# Shaping a minibinder against a Leptospira cobalt chelatase

The target was a cobalt chelatase from Leptospira, possibly a single domain of it: MDAKDTSSLSSIRHEIAKLVNEYASLSNSSHQVVWNSLYDHAKYVLHKDYRLLSKNEGRPAIQIVEEDGRLSELLEISRKLLNPTNLMSKEEFLNSLEEMKTGA

The starting binder was an 85-residue minibinder: SYYRDALRLTRELARGMSPEERREFIDLFEELVRRIDEAPDKVAVLRDILRRARTRRIRDAIIRSFIAADPDGLAIYLELIAESQ

Folding the sequences together gives this model.
Amino acid sequence: MDAKDTSSLSSIRHEIAKLVNEYASLSNSSHQVVWNSLYDHAKYVLHKDYRLLSKNEGRPAIQIVEEDGRLSELLEISRKLLNPTNLMSKEEFLNSLEEMKTGA
Amino acid sequence: SYYRDALRLTRELARGMSPEERREFIDLFEELVRRIDEAPDKVAVLRDILRRARTRRIRDAIIRSFIAADPDGLAIYLELIAESQ
Repeated sequence: MDAKDTSSLSSIRHEIAKLVNEYASLSNSSHQVVWNSLYDHAKYVLHKDYRLLSKNEGRPAIQIVEEDGRLSELLEISRKLLNPTNLMSKEEFLNSLEEMKTGA
Repeated sequence: SYYRDALRLTRELARGMSPEERREFIDLFEELVRRIDEAPDKVAVLRDILRRARTRRIRDAIIRSFIAADPDGLAIYLELIAESQ
């Protein structure tokens, strides 16, 4: 395995983590909740339960995904699932409700 | 369903109300949303809000909007109904 492949995989792992962190912050959810949601979706899309494997093997789920050669697929799932443009915070919700009192 | 879907439903319900009804509905629902996450007794919060709604129409709108907005909303409402029997 050459250094280019290793660097590319490291970049993909970093991008997934960035999406998780940003989504957790915007949704006021714990990082663990967001990671769990991601792997639960991966279970149905990729037909493999990475959370269960991680628990049984005692090692990080992201490492198992990488060893399967599926980091790029997980990134695509992450981009669709953790899309911040669809997120509405409690404060945004309350502001939108307040606007309903004055509008038609 | 979460806040975005709940907002859509709430807007539809509010559109069918007079300005006075809409203000009362939204004021009570905003209070419910603010209080429910921090409350040790979520059923008590819902009970208080619904008792203060002046009409069945406003109560029904709050219930529907709350169930859409809060993933535990239906369970909280069903517990309130069970207590009332």

In the starting model, binder helices 1 and 2 lay against a helix near the target's C-terminus, covering its hydrophobic Phe93, Leu94, Leu97 and Met100. The target's Lys90 and Lys101 formed salt bridges at either end of this patch, while the binder's N-terminal residues reached the target loop around Met88.

Every structure and outcome here was computed by structure prediction, and no binding was measured. Each variant was built on the working design, the best one up to that point, and compared with it.

## Helices 1 and 2 on the hydrophobic patch

E30M/D70R ranked better and became the working design. The binder's Glu30 had lain against the target's Leu94 and Leu97, hydrogen bonding to the backbone of Glu98 but sitting close to its negative charge. Met30 packed against all three, plausibly relieving repulsion and suiting the leucines better. Binder position 70 made no lasting contact as Asp or Arg, though the changes were not tested separately. The binder's Tyr2 also took over from Tyr3 beside the target's Met88 and Lys90.

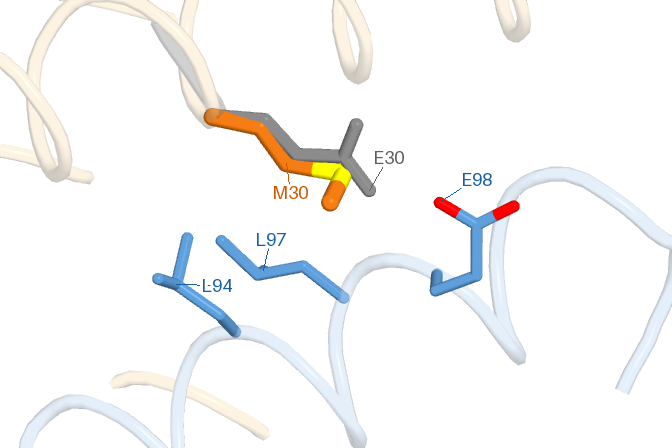
E30M beside target Leu94, Leu97 and Glu98, with the old binder laid onto the new pose, the old side chain gray, the new one orange and target residues blue. Each close-up shows one of several predicted models, with close polar atoms joined by dashes; the text follows the consensus of the predictions, so the two can differ.

R34E ranked about the same and was not kept. With either arginine or glutamate, this helix 2 position leaned on the target's Leu94 and hydrogen bonded to Lys90 through its backbone. Neither contact needs a particular charge, which may explain the indifference.

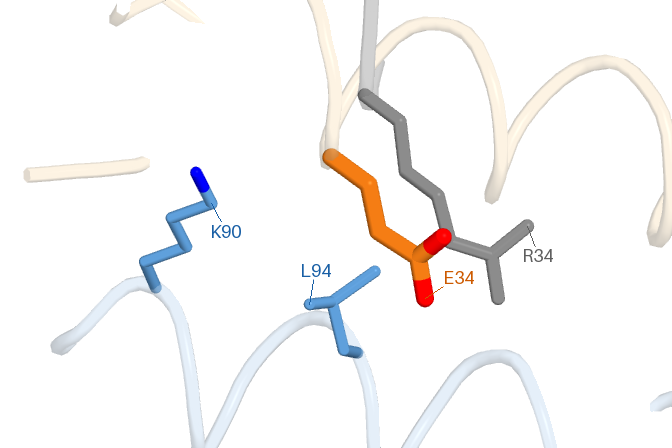
R34E with target Lys90 and Leu94.

D5H/L7W, both in helix 1, ranked far worse, and the complex could no longer be modelled with confidence. The binder's Asp5 had sat against the target's Asn86, and Leu7 had nestled among Met88, Phe93, Ser96 and Met100. Tryptophan may be too large for that space, but the histidine could share the blame.

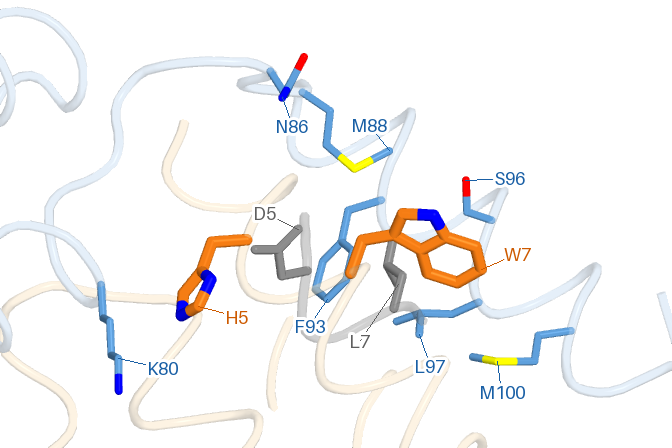
L7W and D5H with target residues including Asn86, Met88, Phe93 and Met100.

T10I/R34E was superior by the score, and both changes were carried forward. In the working design, the binder's Thr10 had touched only the target's Met100, whereas Ile10 reached Leu97 too. Glu34 kept the contacts of Arg34. Since R34E alone had been neutral, the gain probably came from replacing a polar hydroxyl with more hydrocarbon on this oily surface.

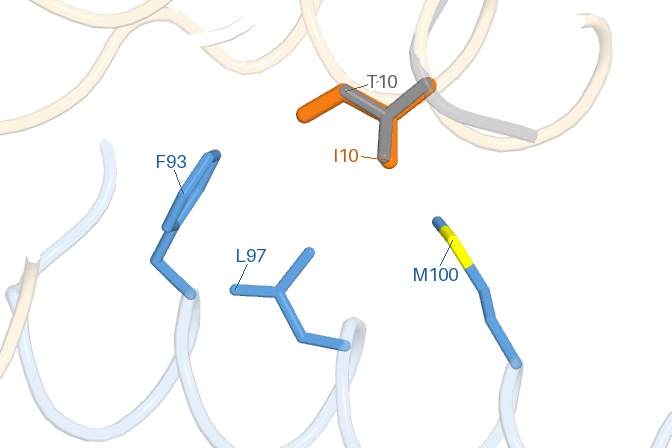
T10I near target Phe93, Leu97 and Met100, with the old binder laid onto the new pose.

I10L/L74A ranked worse. The binder's Leu10 kept the isoleucine's contacts and added the target's Phe93. In helix 5, Leu74 had rested on the target's Asp40, while Ala74 met His41 and Tyr44 instead. The hydrogen bond from the binder's Tyr3 to the target's Ser37 disappeared. Shrinking position 74 may have let that side resettle unfavorably, but neither change was isolated.

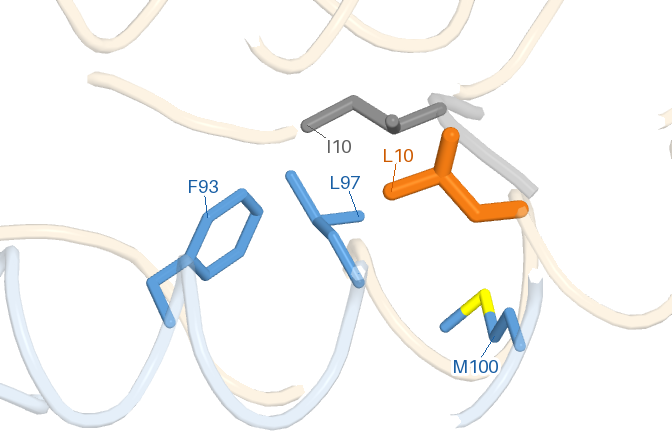
I10L with target Phe93, Leu97 and Met100.

R22L was inferior by the score. From helix 2, the binder's Arg22 had lain along the target's Lys101 and hydrogen bonded to the backbone of Gly103. Leucine, shorter and unable to make that bond, only grazed Met100 and Lys101. This exposed edge seemed to favor a long polar side chain, although the distant Tyr3 bond to target Ser37 was lost too.

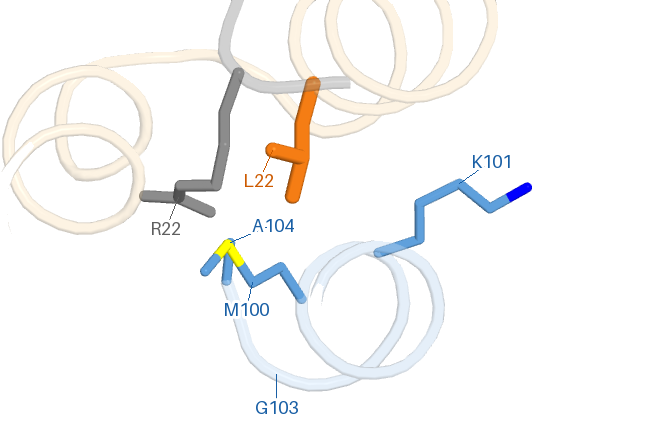
R22L with target Met100, Lys101, Gly103 and Ala104.

## The N-terminal segment and the interface edges

D5F ranked worse. The binder's Phe5 kept the aspartate's packing and backbone hydrogen bond with the target's Asn86, so the ring bought nothing new, and Tyr3 again let go of target Ser37. Aspartate often stabilizes the first turn of a helix, which could be its value here.

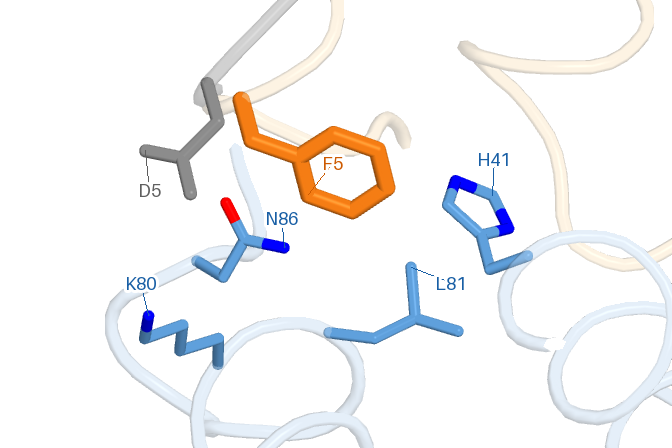
D5F with target His41, Lys80, Leu81 and Asn86.

Y2L/F29E also ranked worse. The binder's Leu2 preserved the backbone pairing with the target's Met88 and still touched Phe93, but lost the tyrosine's contact with Lys90. In helix 2, Phe29 had covered the target's Phe93 and Leu97, while Glu29 scarcely reached Leu97. Putting a charge on the hydrophobic patch was probably costly, though either lost ring could have mattered.

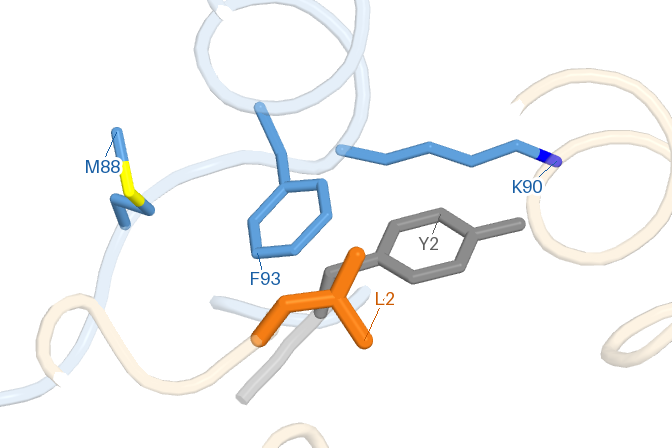
Y2L with target Met88, Lys90 and Phe93.

R23L/A75V was inferior by the score. Both changes added packing: the binder's Leu23 settled on the target's Lys101, which Arg23 had only brushed, and Val75 met Asp40, where Ala75 had no lasting partner. Hydrophobic groups may gain little against such charged residues, and the Tyr3 bond to target Ser37 was again missing.

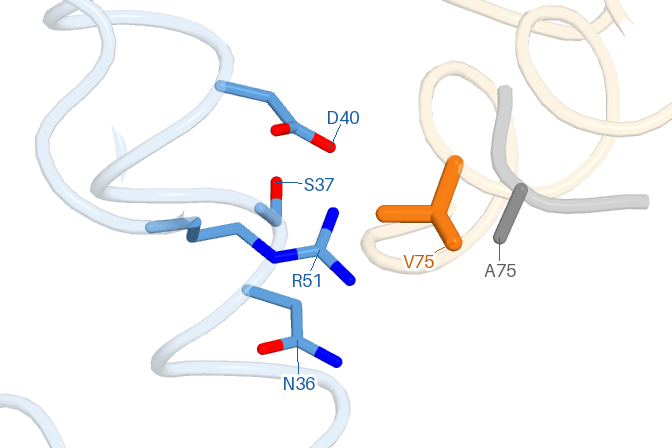
A75V with target Asn36, Ser37, Asp40 and Arg51.

E34D ranked worse. The binder's backbone still bonded to the target's Lys90, but aspartate no longer reached Leu94, and Tyr3 lost target Ser37. Arginine and glutamate had both reached that leucine, suggesting that length mattered more than charge. Aspartate is also a poorer helix former.

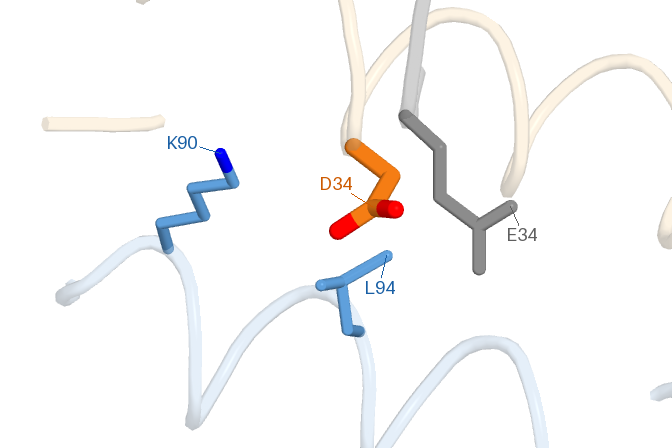
E34D with target Lys90 and Leu94.

A75Q ranked better and became the working design. Where the binder's alanine had made no persistent contact, glutamine just brushed the target's Asn36. A flexible polar side chain should suit these polar surroundings, but so light a touch does not fully explain the gain.

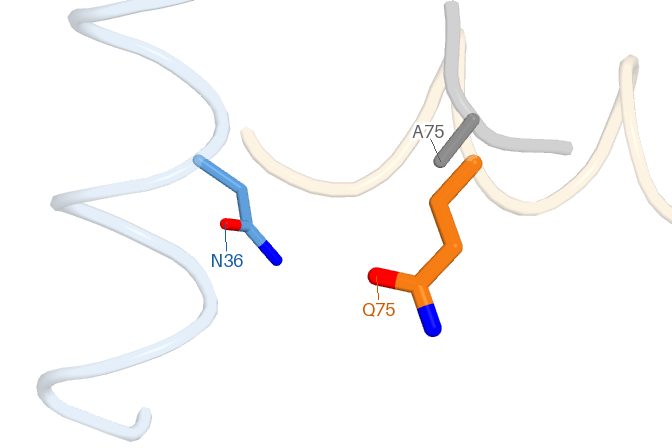
A75Q with target Asn36.

With Y3F/D5A, the design ranked far worse and its pose shifted. The binder's Tyr3 had packed against the target's Tyr23, Leu81 and Asn86 while hydrogen bonding to Ser37. Phe3, lacking the hydroxyl, moved to Met88, Ser89, Lys90 and Phe93, and the binder's Tyr2 lost its contacts there. Ala5 gave up the aspartate's hold on target Asn86. Either change could have unseated the segment.

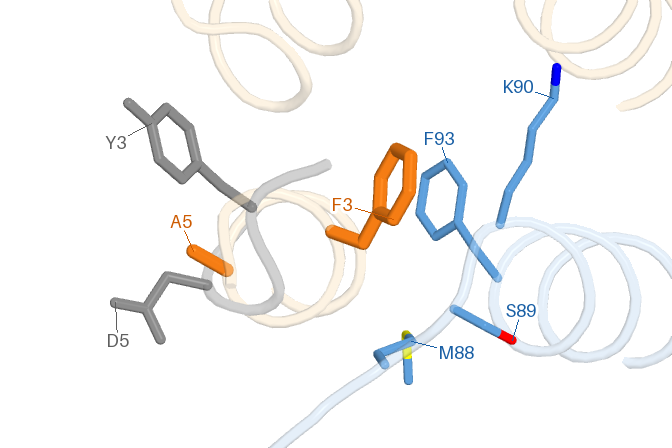
Y3F and D5A near target Met88, Ser89, Lys90 and Phe93, with the old binder laid onto the new pose.

## The loop before helix 5 and the main helices

P71S was far inferior by the score. The binder's Pro71 had only skimmed the target's Ser29, Val33 and Ser37, and serine made no lasting contact. The Tyr3 bond to target Ser37 vanished as well. Proline's rigidity may have mattered more than its contacts, by shaping the loop into helix 5.

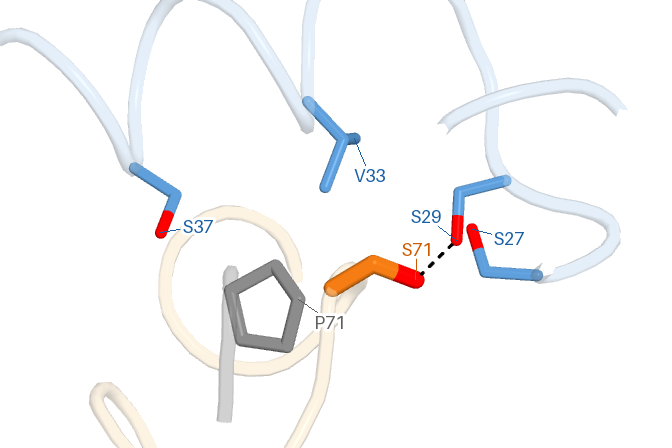
P71S with target Ser27, Ser29, Val33 and Ser37.

R4K ranked far worse, despite preserving the charge. At the start of helix 1, the binder's Lys4 kept the backbone bonds to the target's Asn86, packed on Asn86 and Met88, and added Leu87. It lost the arginine's hydrogen bond to the backbone of Thr85, which suggests that the guanidinium group's reach and geometry were important.

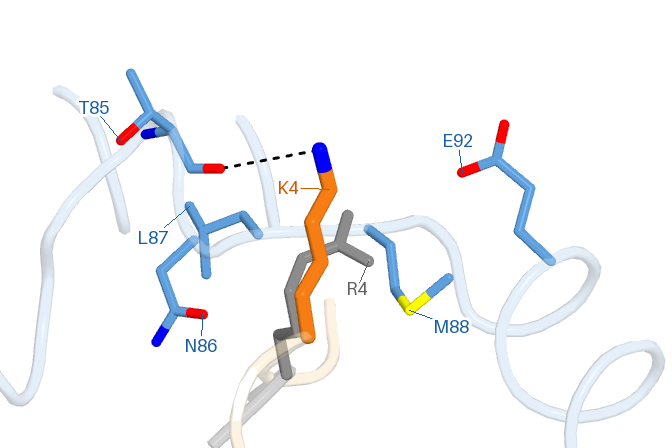
R4K with target Thr85, Asn86, Leu87, Met88 and Glu92.

I26W, in helix 2, was far inferior by the score. Tryptophan touched the same target residues as isoleucine: Leu97, Met100 and Lys101. The contacts therefore do not explain the drop, although crowding by the large ring is possible.

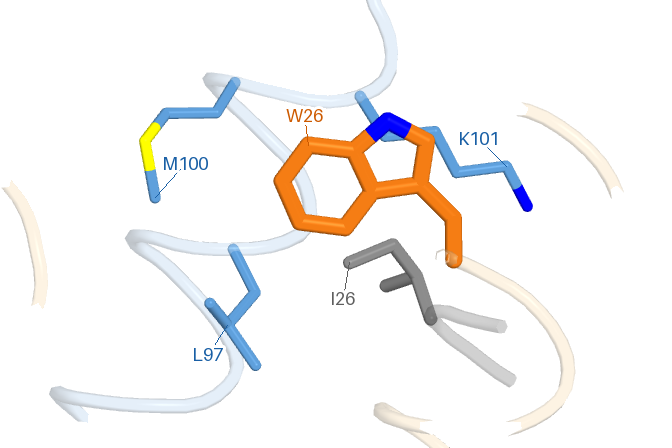
I26W with target Leu97, Met100 and Lys101.

P71R ranked far worse. The binder's Arg71 engaged the target more than proline had, hydrogen bonding to Ser29 and packing on Ser37. However, the binder's Tyr3 and Arg4 lost their bonds to target Ser37 and Thr85, respectively. As with serine, the result fit a need for proline's backbone constraint.

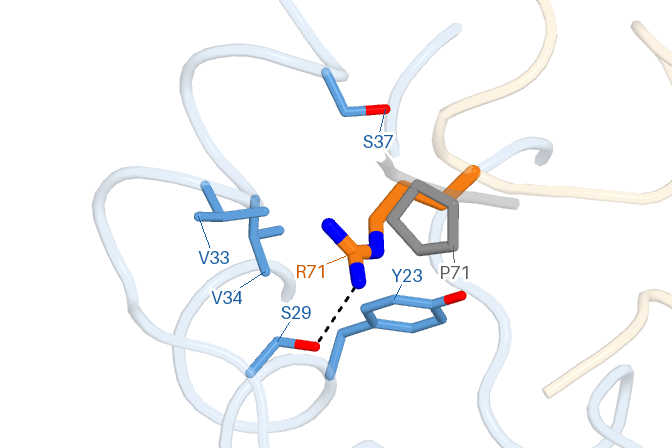
P71R with target Tyr23, Ser29, Val33, Val34 and Ser37.

V33I/D72Q likewise ranked far worse. In helix 2, Ile33 retained the valine's packing on the target's Phe93 and Leu94 and added packing and a backbone bond with Lys90. In helix 5, Gln72 lost the aspartate's faint contact with the target's Val33, and Tyr3 again lost target Ser37. Extra bulk at 33 or a less stable start to helix 5 might be responsible, but this variant could not distinguish them.

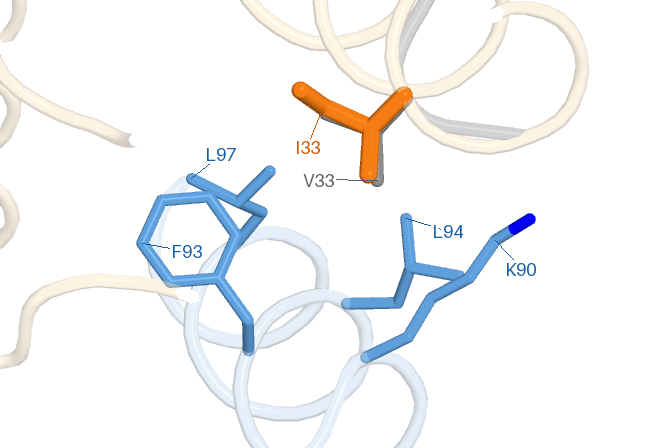
V33I near target Lys90, Phe93, Leu94 and Leu97, with the old binder laid onto the new pose.

L74Y ranked better and was kept. The binder's Tyr74 rested on the target's Asp40, as leucine had, and added a hydrogen bond to Lys43. A ring with a polar tip plausibly suited this charged surface by supplying both packing and a bonding partner.

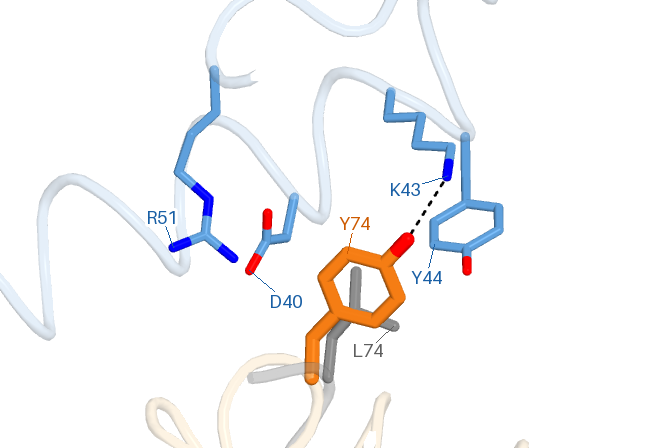
L74Y with target Asp40, Lys43, Tyr44 and Arg51.

## What this target wants

That last variant was the best overall, combining T10I/E30M/R34E/D70R/L74Y/A75Q: SYYRDALRLIRELARGMSPEERREFIDLFMELVERIDEAPDKVAVLRDILRRARTRRIRDAIIRSFIAARPDGYQIYLELIAESQ

It ranked far better than the start and had a confidently predicted interface, in which the binder's Gln75 now hydrogen bonded to the target's Arg51.

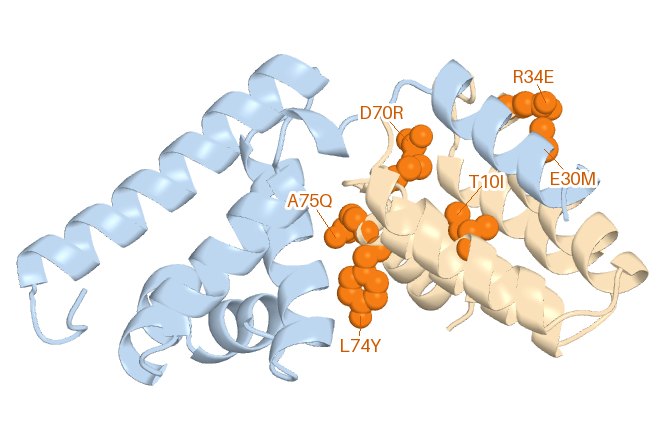
The final complex, with the target pale blue, the binder pale orange and side chains that differ from the start shown as orange spheres.

The predictions favored a closely fitted hydrophobic face over the target's Phe93, Leu94, Leu97 and Met100, supplied by the binder's Leu7, Ile10, Ile26, Phe29, Met30 and Val33. Variants that put tryptophan or a new charge on this face ranked worse. Beside it, binder position 34 was best served by a side chain long enough to reach target Leu94, and Asp27 paired with target Lys101.

At the N-terminus, they favored keeping the binder's Tyr2, Tyr3, Arg4 and Asp5, which held the target stretch from Thr85 to Met88. Loss of the Tyr3 bond to target Ser37 accompanied many poorer variants, though it may have been a symptom rather than a cause.

Around the edges, the predictions favored polar groups with reach, namely the binder's Arg22, Tyr74 and Gln75, along with the rigid Pro71. They argued against replacing that proline or adding purely hydrophobic side chains at the polar rim, even when the change created new contacts.